Antibody mutations against a thioredoxin-like fold protein

The target is a thioredoxin-like fold domain-containing protein from Gammaproteobacteria.

Target sequence: MNVKIMATRECIHRPNLERELNELGVPYELLFVEENPEAVARYVVRHSPTLIVDDRVVFHGQPSEHELRAFFENADAKG

Starting antibody Fv, with heavy (H:) and light (L:) chains each numbered sequentially: VH: EVTLKESGPALVKPTQTLTLTCTFSGFSLTKGVIVYGWIRQPPGKALEWLANILNNDEKYYNPSLKNRLTISKDTSKNQVVLTMTNMDPVDTATYYCARAENGYFTVWGQGTMVTVSS VL: DIQMTQSPSSLSASVGDRVTITCLASEDIYGDVAWYQQKPGKAPKLLIYAADNLQSGVPSRFSGSGSGTDYTLTISSLQPEDFATYYCQQLDMYPITFGGGTKVEIK

Predicted starting complex, target first:
């Protein structure tokens, strides 16, 4: 499972998303929008933060903690 | 429960450097990225955000003041410190420290009045 | 930078009135708005977070709404203790910015 966070450097929510993924034990790669224009175009990033799993955008913006947990718990059950 | 207390009232002269200390105590069961910030309010005027420091040591400053502000923390003393250089009478205000969880300032100190006069 | 334009700057109302305060953001802030109440000589107190969530311990007569650039704080039945100044704050991106405040006076 390949997880990426795309965010602007000025995003207030990005550090919380990182903390929540760490608490779930989910490894991720952080990509800043300012330095990754090709990824912005590839994933059609329109808001910060954007969570990408296996090359698909799964959340546009900061999800609730419940939504995030539910997503990764369901992914583990299927995987 | 977390409480915050700013250093006591300060009188400074123009051009001097202001150092404010926020001491925090207690604990919170709340999850979230812990953020300490400083906000000021001139008498009779609106709130103005100055700086934030995150528990991972990321720092953010009001760009209109960025060359004058330094925020730091000392976790061994439960303190957050704001330094503001080249004080001017227009900087006269009440200075608040505040603690945010997920970006929202849920806990505020009582504030300390800083007067800058020649 | 995101500018928050709060209106009105002041208002007077009677106990029991419905009071509405608005904030306009200079760009979409995706519901990342907080509302604070400040009484004279006191620190601000968080009322509403994430546009429409009531903070614990805040009376249910307070509510928030809005989306995009337009956000509203409503007091459904004004009480004497609601005399205060109210501020909105955007939390989408740094720098953090506040609205100019709305002073509510009880007749």
């Amino acid at each position: 499972m390949n997880v990426k966070i795309m965010a602007t450097r000025e995003c207030i929510h990005r550090p919380n998303l990182e903390r929540e993924l760490n608490e779930l034990g989910v490894p991720y790669e952080l990509l800043f929008v300012e330095e990754n224009p090709e990824a912005v175009a590839r994933y059609v990033v329109r808001h910060s933060p954007t969570l990408i799993v296996d090359d698909r955008v799964v959340f546009h913006g900061q999800p609730s903690e419940h939504e995030l947990r539910a997503f990764f718990e369901n992914a583990d059950a299927k995987g | 429960e977390v409480t915050l207390k700013e250093s006591g009232p300060a009188l400074v002269k123009p051009t001097q450097t202001l150092t404010l200390t926020c001491t925090f105590s207690g604990f919170s069961l709340t999850k979230g990225v812990i953020v300490y910030g400083w906000i000021r309010q001139p008498p009779g005027k609106a709130l103005e955000w100055l700086a934030n420091i995150l528990n991972n040591d990321e720092k953010y400053y009001n760009p209109s003041l960025k060359n004058r502000l330094t925020i730091s923390k000392d976790t061994s003393k439960n303190q957050v410190v704001l330094t503001m250089t080249n004080m001017d009478p227009v900087d006269t205000a009440t200075y608040y420290c505040a603690r945010a969880e997920n970006g929202y300032f849920t806990v505020w100190g009582q504030g300390t009045m800083v007067t800058v006069s020649s | 930078d995101i500018q928050m334009t709060q209106s009105p700057s002041s208002l007077s109302a009677s106990v029991g009135d419905r009071v509405t305060i608005t904030c306009l953001a200079s760009e979409d802030i995706y519901g990342d708005v907080a509302w604070y109440q400040q009484k004279p000589g006191k620190a601000p107190k968080l009322l509403i977070y994430a546009a429409d969530n009531l903070q614990s311990g805040v009376p249910s007569r307070f509510s928030g709404s809005g989306s995009g650039t337009d956000y509203t704080l409503t007091i459904s039945s004004l009480q004497p203790e609601d005399f205060a100044t109210y501020y909105c704050q955007q939390l989408d991106m740094y720098p953090i910015t506040f609205g100019g405040g709305t002073k509510v006076e009880i007749k």

Every structure here, and every gain, loss or lack of change, is a computational estimate rather than a measurement.

Problem 1. L:Tyr94 rests against target Ile12 and shares a backbone hydrogen bond with target Glu10. What follows from mutating L:tyrosine 94 to arginine?

Solution. Predicted binding is weaker, so the starting design remains the current lead. No reliable pose emerges, but a flexible, charged chain may cover Ile12 less well than a ring.

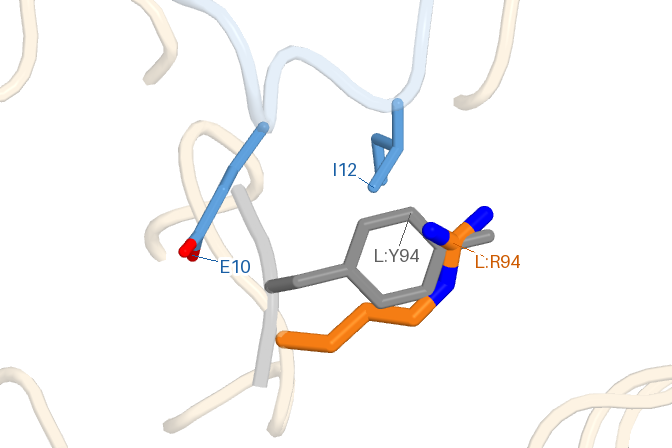
L:tyrosine 94 to arginine, with the old side chain gray, the new one orange, and target Glu10 and Ile12 blue. In every panel, a dashed line is a polar contact in that particular model; a bond that most other predictions lack is treated as absent in the text.

Problem 2. L:Leu91 hydrogen-bonds through its backbone to target His13. What if L:leucine 91 to tryptophan accompanies L:tyrosine 94 to arginine?

Solution. The pair ranks worse and cannot be placed with confidence. The arginine alone could account for that, leaving tryptophan's effect unknown.

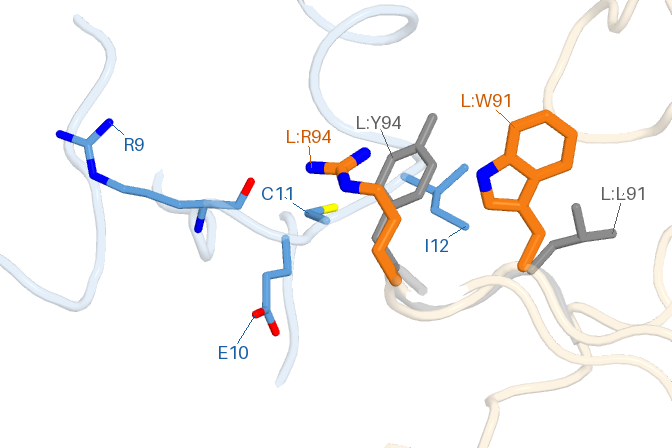
L:leucine 91 to tryptophan and L:tyrosine 94 to arginine, overlaid on the earlier pose beside target Arg9 through Ile12.

Problem 3. H:Glu58 forms a salt bridge with target Arg14 near the like-charged Glu18, while L:Asp92 grazes target Cys11, Ile12, His13 and His47. How do H:glutamate 58 to aspartate and L:aspartate 92 to tyrosine fare?

Solution. Predicted affinity is lower, and the pose is uncertain. The shorter acid may struggle to reach Arg14, though either mutation could be responsible.

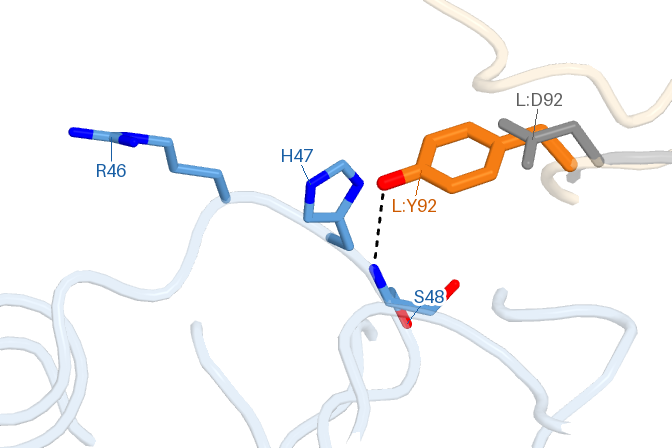
L:aspartate 92 to tyrosine, with target Arg46, His47 and Ser48.

Problem 4. H:Gly32 brushes target Asn16 and Arg19, and H:Asn102 hydrogen-bonds to that Asn16. What comes of H:glycine 32 to serine with H:asparagine 102 to threonine?

Solution. The pair is predicted to be harmless but brings no gain and is not kept. Serine stays marginal and threonine makes no lasting contact, suggesting the hydrogen bond is dispensable.

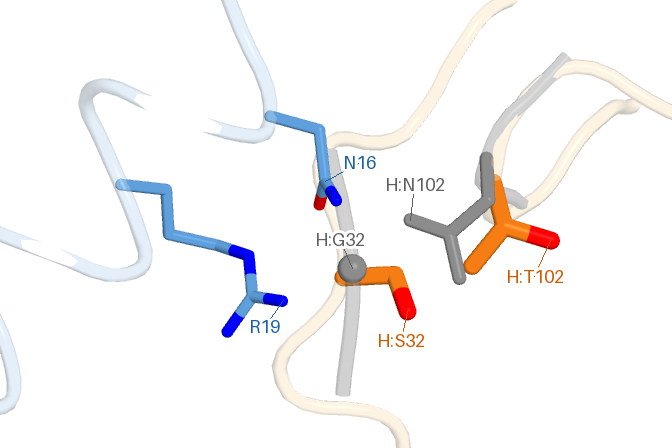
H:glycine 32 to serine and H:asparagine 102 to threonine, with target Asn16 and Arg19.

Problem 5. L:Leu91 meets target His13 through its backbone. What does L:leucine 91 to histidine do?

Solution. Predicted binding is far stronger, and this becomes the current lead. Histidine only skims target Ile12 and His13, but L:Asp92 gains a backbone hydrogen bond with Ile12, and H:Asn102 settles against target Asn16. Its own contacts do not explain the gain; it may help seat the surrounding loops.

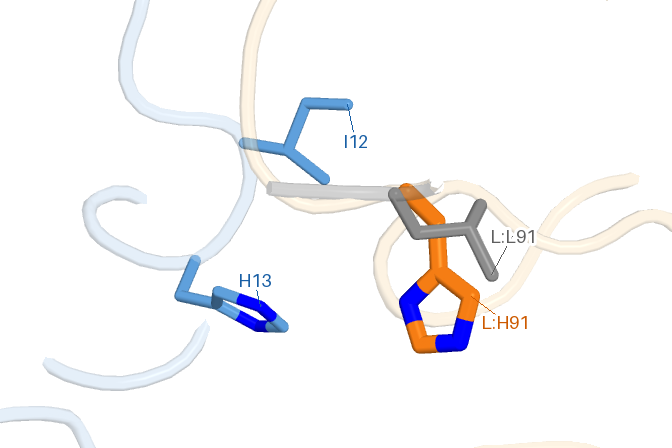
L:leucine 91 to histidine, with target Ile12 and His13.

Problem 6. H:Glu58 pairs with target Arg14, and L:Tyr30 lies against target His47. What happens with H:glutamate 58 to aspartate plus L:tyrosine 30 to leucine?

Solution. The variant ranks worse. Leucine still meets His47, but the salt bridge disappears and L:Met93 loses its packing against target Glu10. Both rounds with the shorter acid go badly, hinting that reach matters, though neither isolates it.

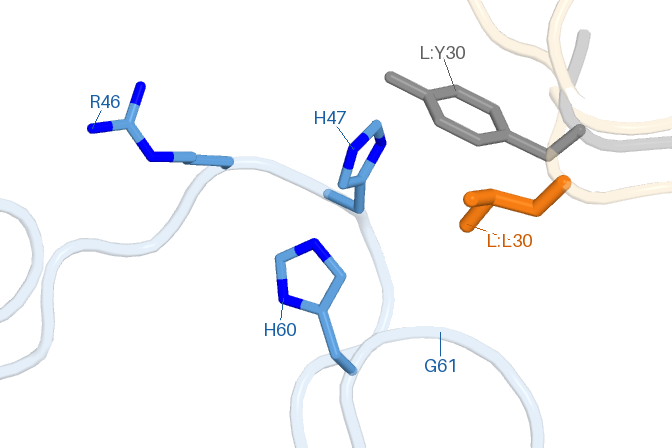
L:tyrosine 30 to leucine, with target Arg46, His47, His60 and Gly61.

Problem 7. H:Lys31 lightly contacts target Arg19 and Glu23, while L:Tyr94 covers target Glu10 and Ile12. What about H:lysine 31 to aspartate with L:tyrosine 94 to serine?

Solution. Predicted affinity is far lower, with no dependable pose. Losing the ring is a plausible cause, although the charge reversal may contribute.

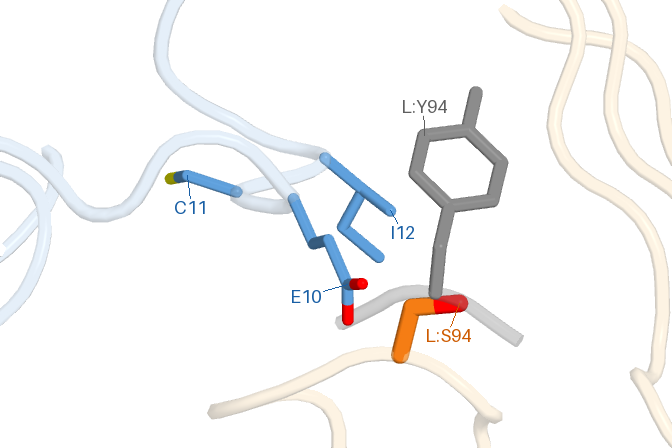
L:tyrosine 94 to serine, with target Glu10, Cys11 and Ile12.

Problem 8. L:Asp92 bonds backbone to backbone with target Ile12. How does L:aspartate 92 to glycine compare?

Solution. It ranks about the same, and the current lead stands. The bond survives, presumably because it needs no side chain, although H:Asn102 stops packing against target Asn16.

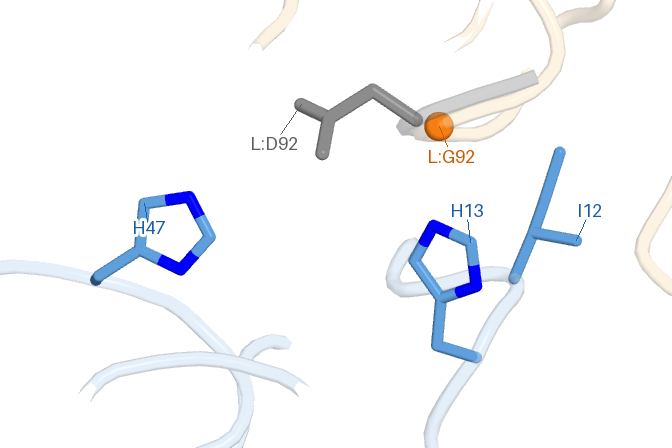
L:aspartate 92 to glycine, with target Ile12, His13 and His47.

Problem 9. L:Tyr94 lies over target Glu10 and Ile12 and bonds to the former's backbone. What is the effect of L:tyrosine 94 to histidine?

Solution. Predicted binding is essentially unchanged, and tyrosine stays. Histidine preserves those contacts and adds a hydrogen bond to Glu10's backbone, so another flat ring seems to suffice. Elsewhere, H:Lys31 gains a salt bridge with target Glu65, and H:Asn102 loses its packing.

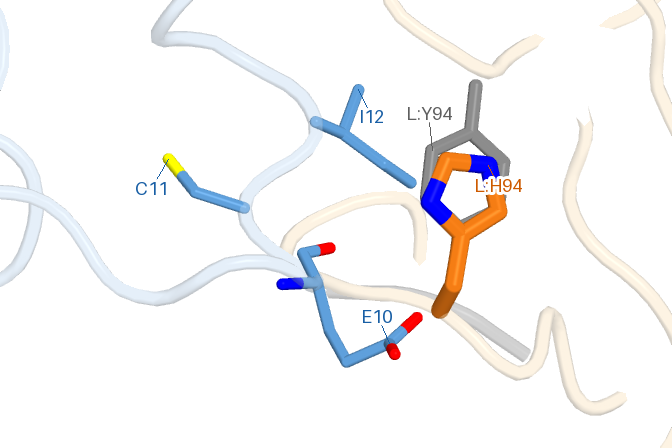
L:tyrosine 94 to histidine, with target Glu10, Cys11 and Ile12.

Problem 10. At that same contact with target Glu10 and Ile12, how does L:tyrosine 94 to methionine fare?

Solution. It ranks far worse and yields no trustworthy pose. Taken together, the variants here suggest that ring shape matters more than hydrophobicity alone.

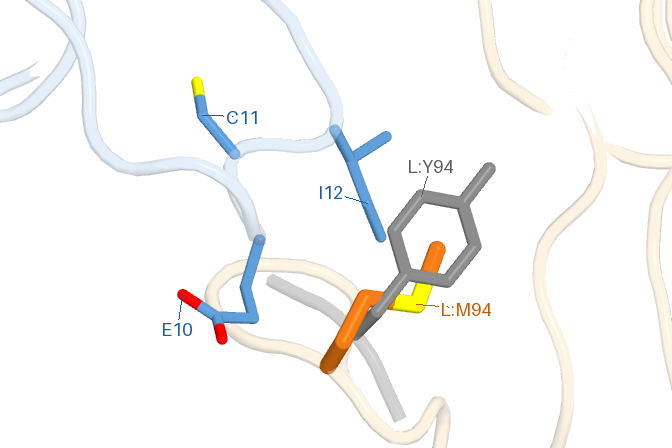
L:tyrosine 94 to methionine, overlaid on the earlier pose beside target Glu10, Cys11 and Ile12.

Problem 11. H:Asn102 rests on target Asn16, and L:Asp32 both presses against and hydrogen-bonds to target His13. What follows from H:asparagine 102 to histidine with L:aspartate 32 to glutamate?

Solution. Predicted affinity holds level, so neither is carried forward. Both replacements reproduce the old contacts, which probably explains the tie, despite a new backbone hydrogen bond between H:Lys31 and target Arg19.

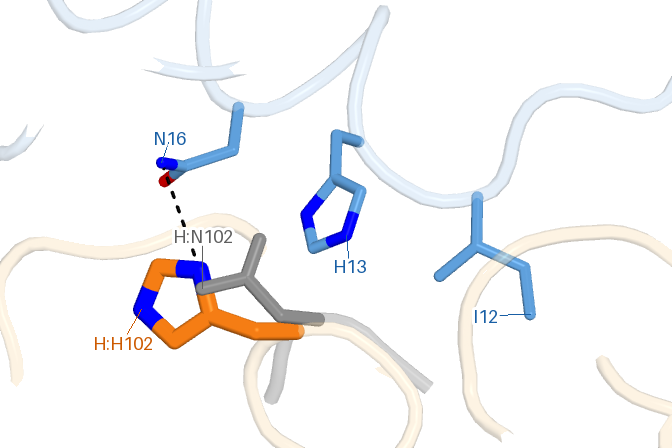
H:asparagine 102 to histidine, with target Ile12, His13 and Asn16.

Problem 12. H:Gly103 just reaches target Ile12. What does H:glycine 103 to arginine do?

Solution. The mutation is predicted to be very harmful. No convincing pose shows why, but there may be no room for arginine, or the loop may need glycine's flexibility.

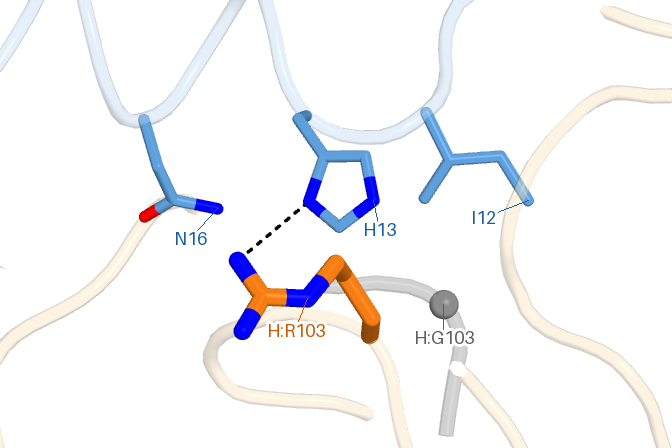
H:glycine 103 to arginine, with target Ile12, His13 and Asn16.

Problem 13. In the current lead, H:Tyr60 hydrogen-bonds to target Arg14. What comes of H:tyrosine 60 to glutamate?

Solution. Predicted binding is much weaker, and the pose is unresolved. An acid can attract arginine, but tyrosine's reach and bulk may matter more here.

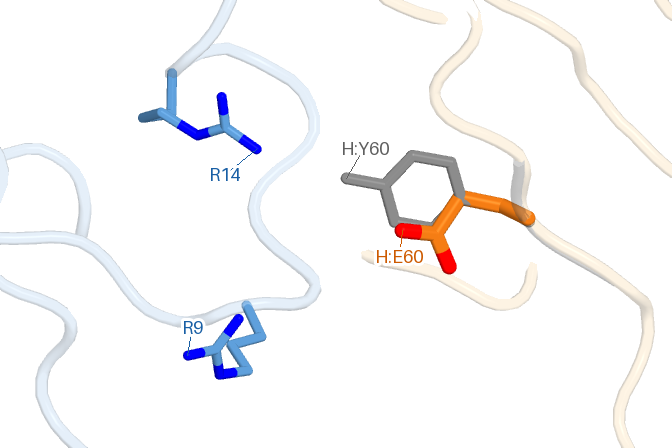
H:tyrosine 60 to glutamate, overlaid on the earlier pose beside target Arg9 and Arg14.

Problem 14. L:Tyr30 leans on target His47, and L:Asp92 bonds to the backbone of target Ile12. What about L:tyrosine 30 to valine with L:aspartate 92 to asparagine?

Solution. This ranks worse, and the antibody sits differently. Valine meets target Val57, Val58 and His60, while asparagine hydrogen-bonds to target Arg56 and the Val57 backbone. Since L:92 tolerates glycine, the lost tyrosine is a plausible but unproven cause.

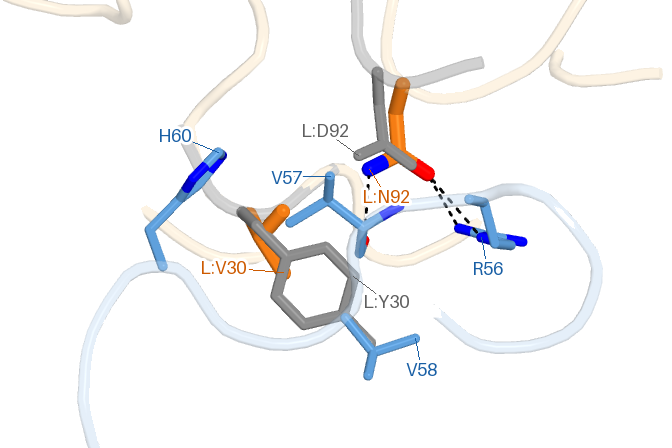
L:tyrosine 30 to valine and L:aspartate 92 to asparagine, with the old binder overlaid on the new pose beside target Arg56, Val57, Val58 and His60.

Problem 15. H:Asn102 sits against target Asn16, and L:His91 skims target Ile12 and His13. How do H:asparagine 102 to isoleucine and L:histidine 91 to leucine compare with the current lead?

Solution. Predicted affinity is much lower. Isoleucine finds no stable contact and leucine stays marginal, though H:Lys31 gains a backbone hydrogen bond with target Arg19. Undoing round 5 probably explains much of the loss.

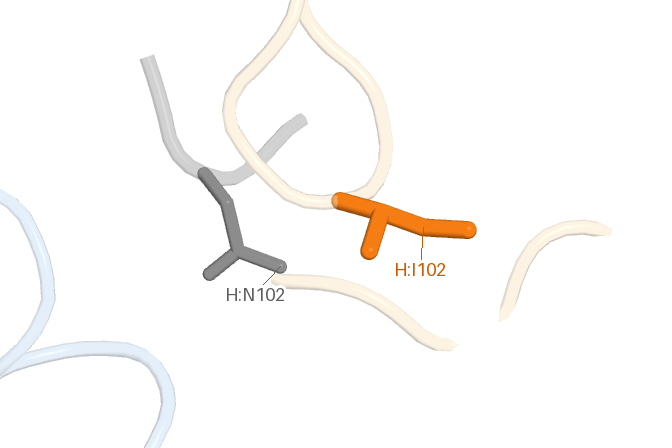
H:asparagine 102 to isoleucine, with the old binder overlaid on the new pose and no target residue near enough to draw.

Problem 16. H:Gly32 grazes target Arg19, and H:Tyr60 bonds to target Arg14. What happens with H:glycine 32 to tyrosine plus H:tyrosine 60 to aspartate?

Solution. The pair ranks far worse and has no reliable pose. As in round 13, an acid seems a poor substitute at H:60, although bulk at H:32 could also hurt.

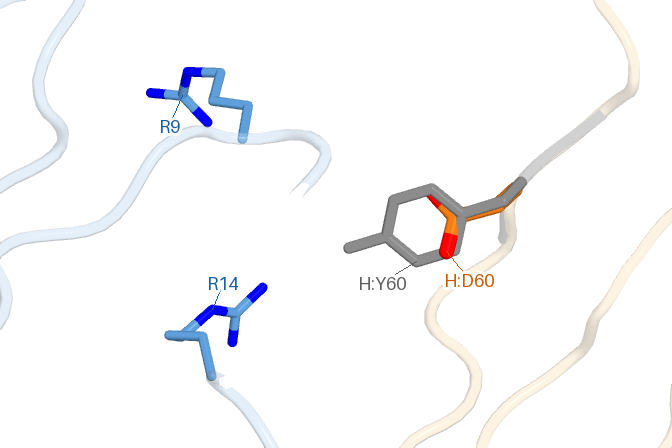
H:tyrosine 60 to aspartate, overlaid on the earlier pose beside target Arg9 and Arg14.

Problem 17. Neither H:Asn55 nor H:Asn56 contacts the target consistently. What follows from H:asparagine 55 to aspartate with H:asparagine 56 to aspartate?

Solution. The pair is predicted to be helpful and joins the current lead. H:Asp55 forms a salt bridge with target Arg19, while H:Asp56 remains unengaged. H:Lys31 pairs with target Glu65, and H:Val33 gains a backbone hydrogen bond with target Asn16. H:Glu58 no longer crowds target Glu18, and H:Asn102 loses its packing. Charge pairing with Arg19 likely helps, but neither mutation is tested alone.

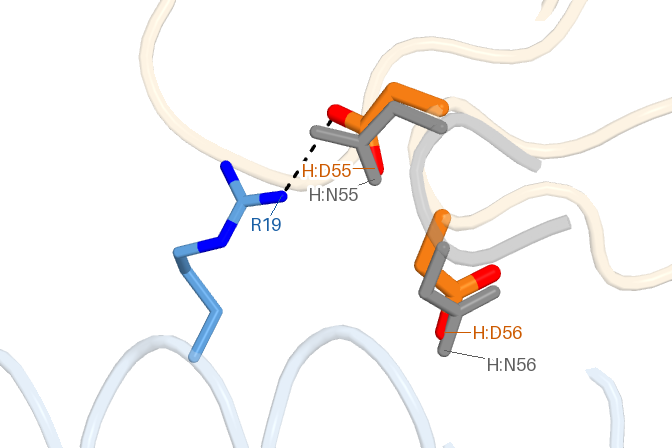
H:asparagine 55 to aspartate and H:asparagine 56 to aspartate, with target Arg19.

Problem 18. H:Asn102 now hydrogen-bonds to target Asn16, and L:Asp32 bonds to and rests on target His13. What comes of H:asparagine 102 to arginine with L:aspartate 32 to tryptophan?

Solution. Predicted binding is stronger, and both are kept. Arginine lies along Asn16 and forms a salt bridge with target Glu20. Tryptophan gives up the hydrogen bond but covers His13 and target Gln62, while H:Lys31 loses its bridge to target Glu65. The new charge pair, the broader packing or both may be responsible.

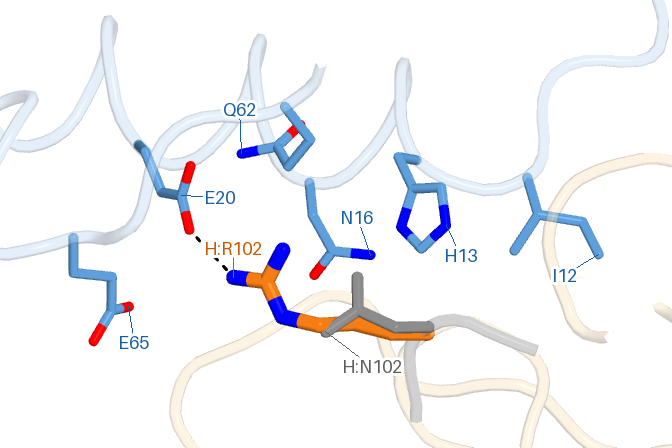
H:asparagine 102 to arginine, with target Ile12, His13, Asn16, Glu20, Gln62 and Glu65.

The best design combines the mutations of rounds 5, 17 and 18. It ranks far better than the start, and its interface is modelled with confidence.

Final sequences: VH: EVTLKESGPALVKPTQTLTLTCTFSGFSLTKGVIVYGWIRQPPGKALEWLANILDDDEKYYNPSLKNRLTISKDTSKNQVVLTMTNMDPVDTATYYCARAERGYFTVWGQGTMVTVSS VL: DIQMTQSPSSLSASVGDRVTITCLASEDIYGWVAWYQQKPGKAPKLLIYAADNLQSGVPSRFSGSGSGTDYTLTISSLQPEDFATYYCQQHDMYPITFGGGTKVEIK

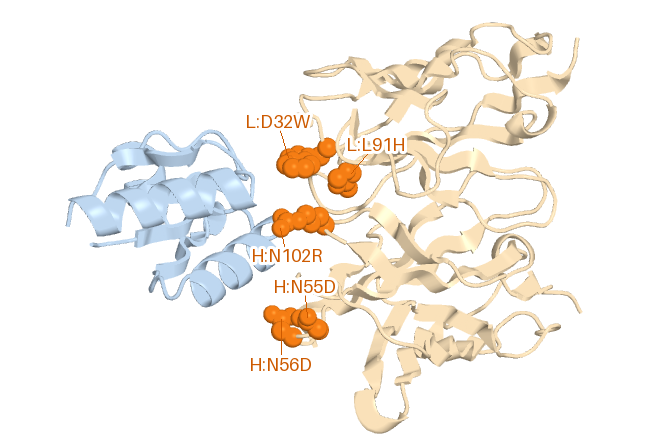
The whole final complex, with the target pale blue, the binder pale orange and side chains that differ from the start as orange spheres.

The predictions favor a binder that grips target Glu10 through His13 with backbone hydrogen bonds and close packing. That means tyrosine or histidine at L:94, supported by the nonpolar L:Met93 and L:Ile96, and histidine at L:91, the only gain traced to one mutation. L:92 appears to contribute mainly its backbone. Nearby, the rings of L:Tyr30 and L:Trp32 cover target His47 and His13 respectively, while H:Val33 and H:Leu54 give target Pro15 a nonpolar surface.

Along the target's helix, the predictions favor opposite charges with enough reach: H:Glu58 for Arg14, H:Asp55 for Arg19 and H:Arg102 for Glu20, although the evidence for each comes from paired mutations. They also favor keeping H:Tyr60 beside target Arg14. They disfavor acids at H:60, arginine in place of H:Gly103 and loss of the ring at L:94, and, less certainly, shortening H:Glu58 or replacing L:Tyr30 with a smaller aliphatic side chain.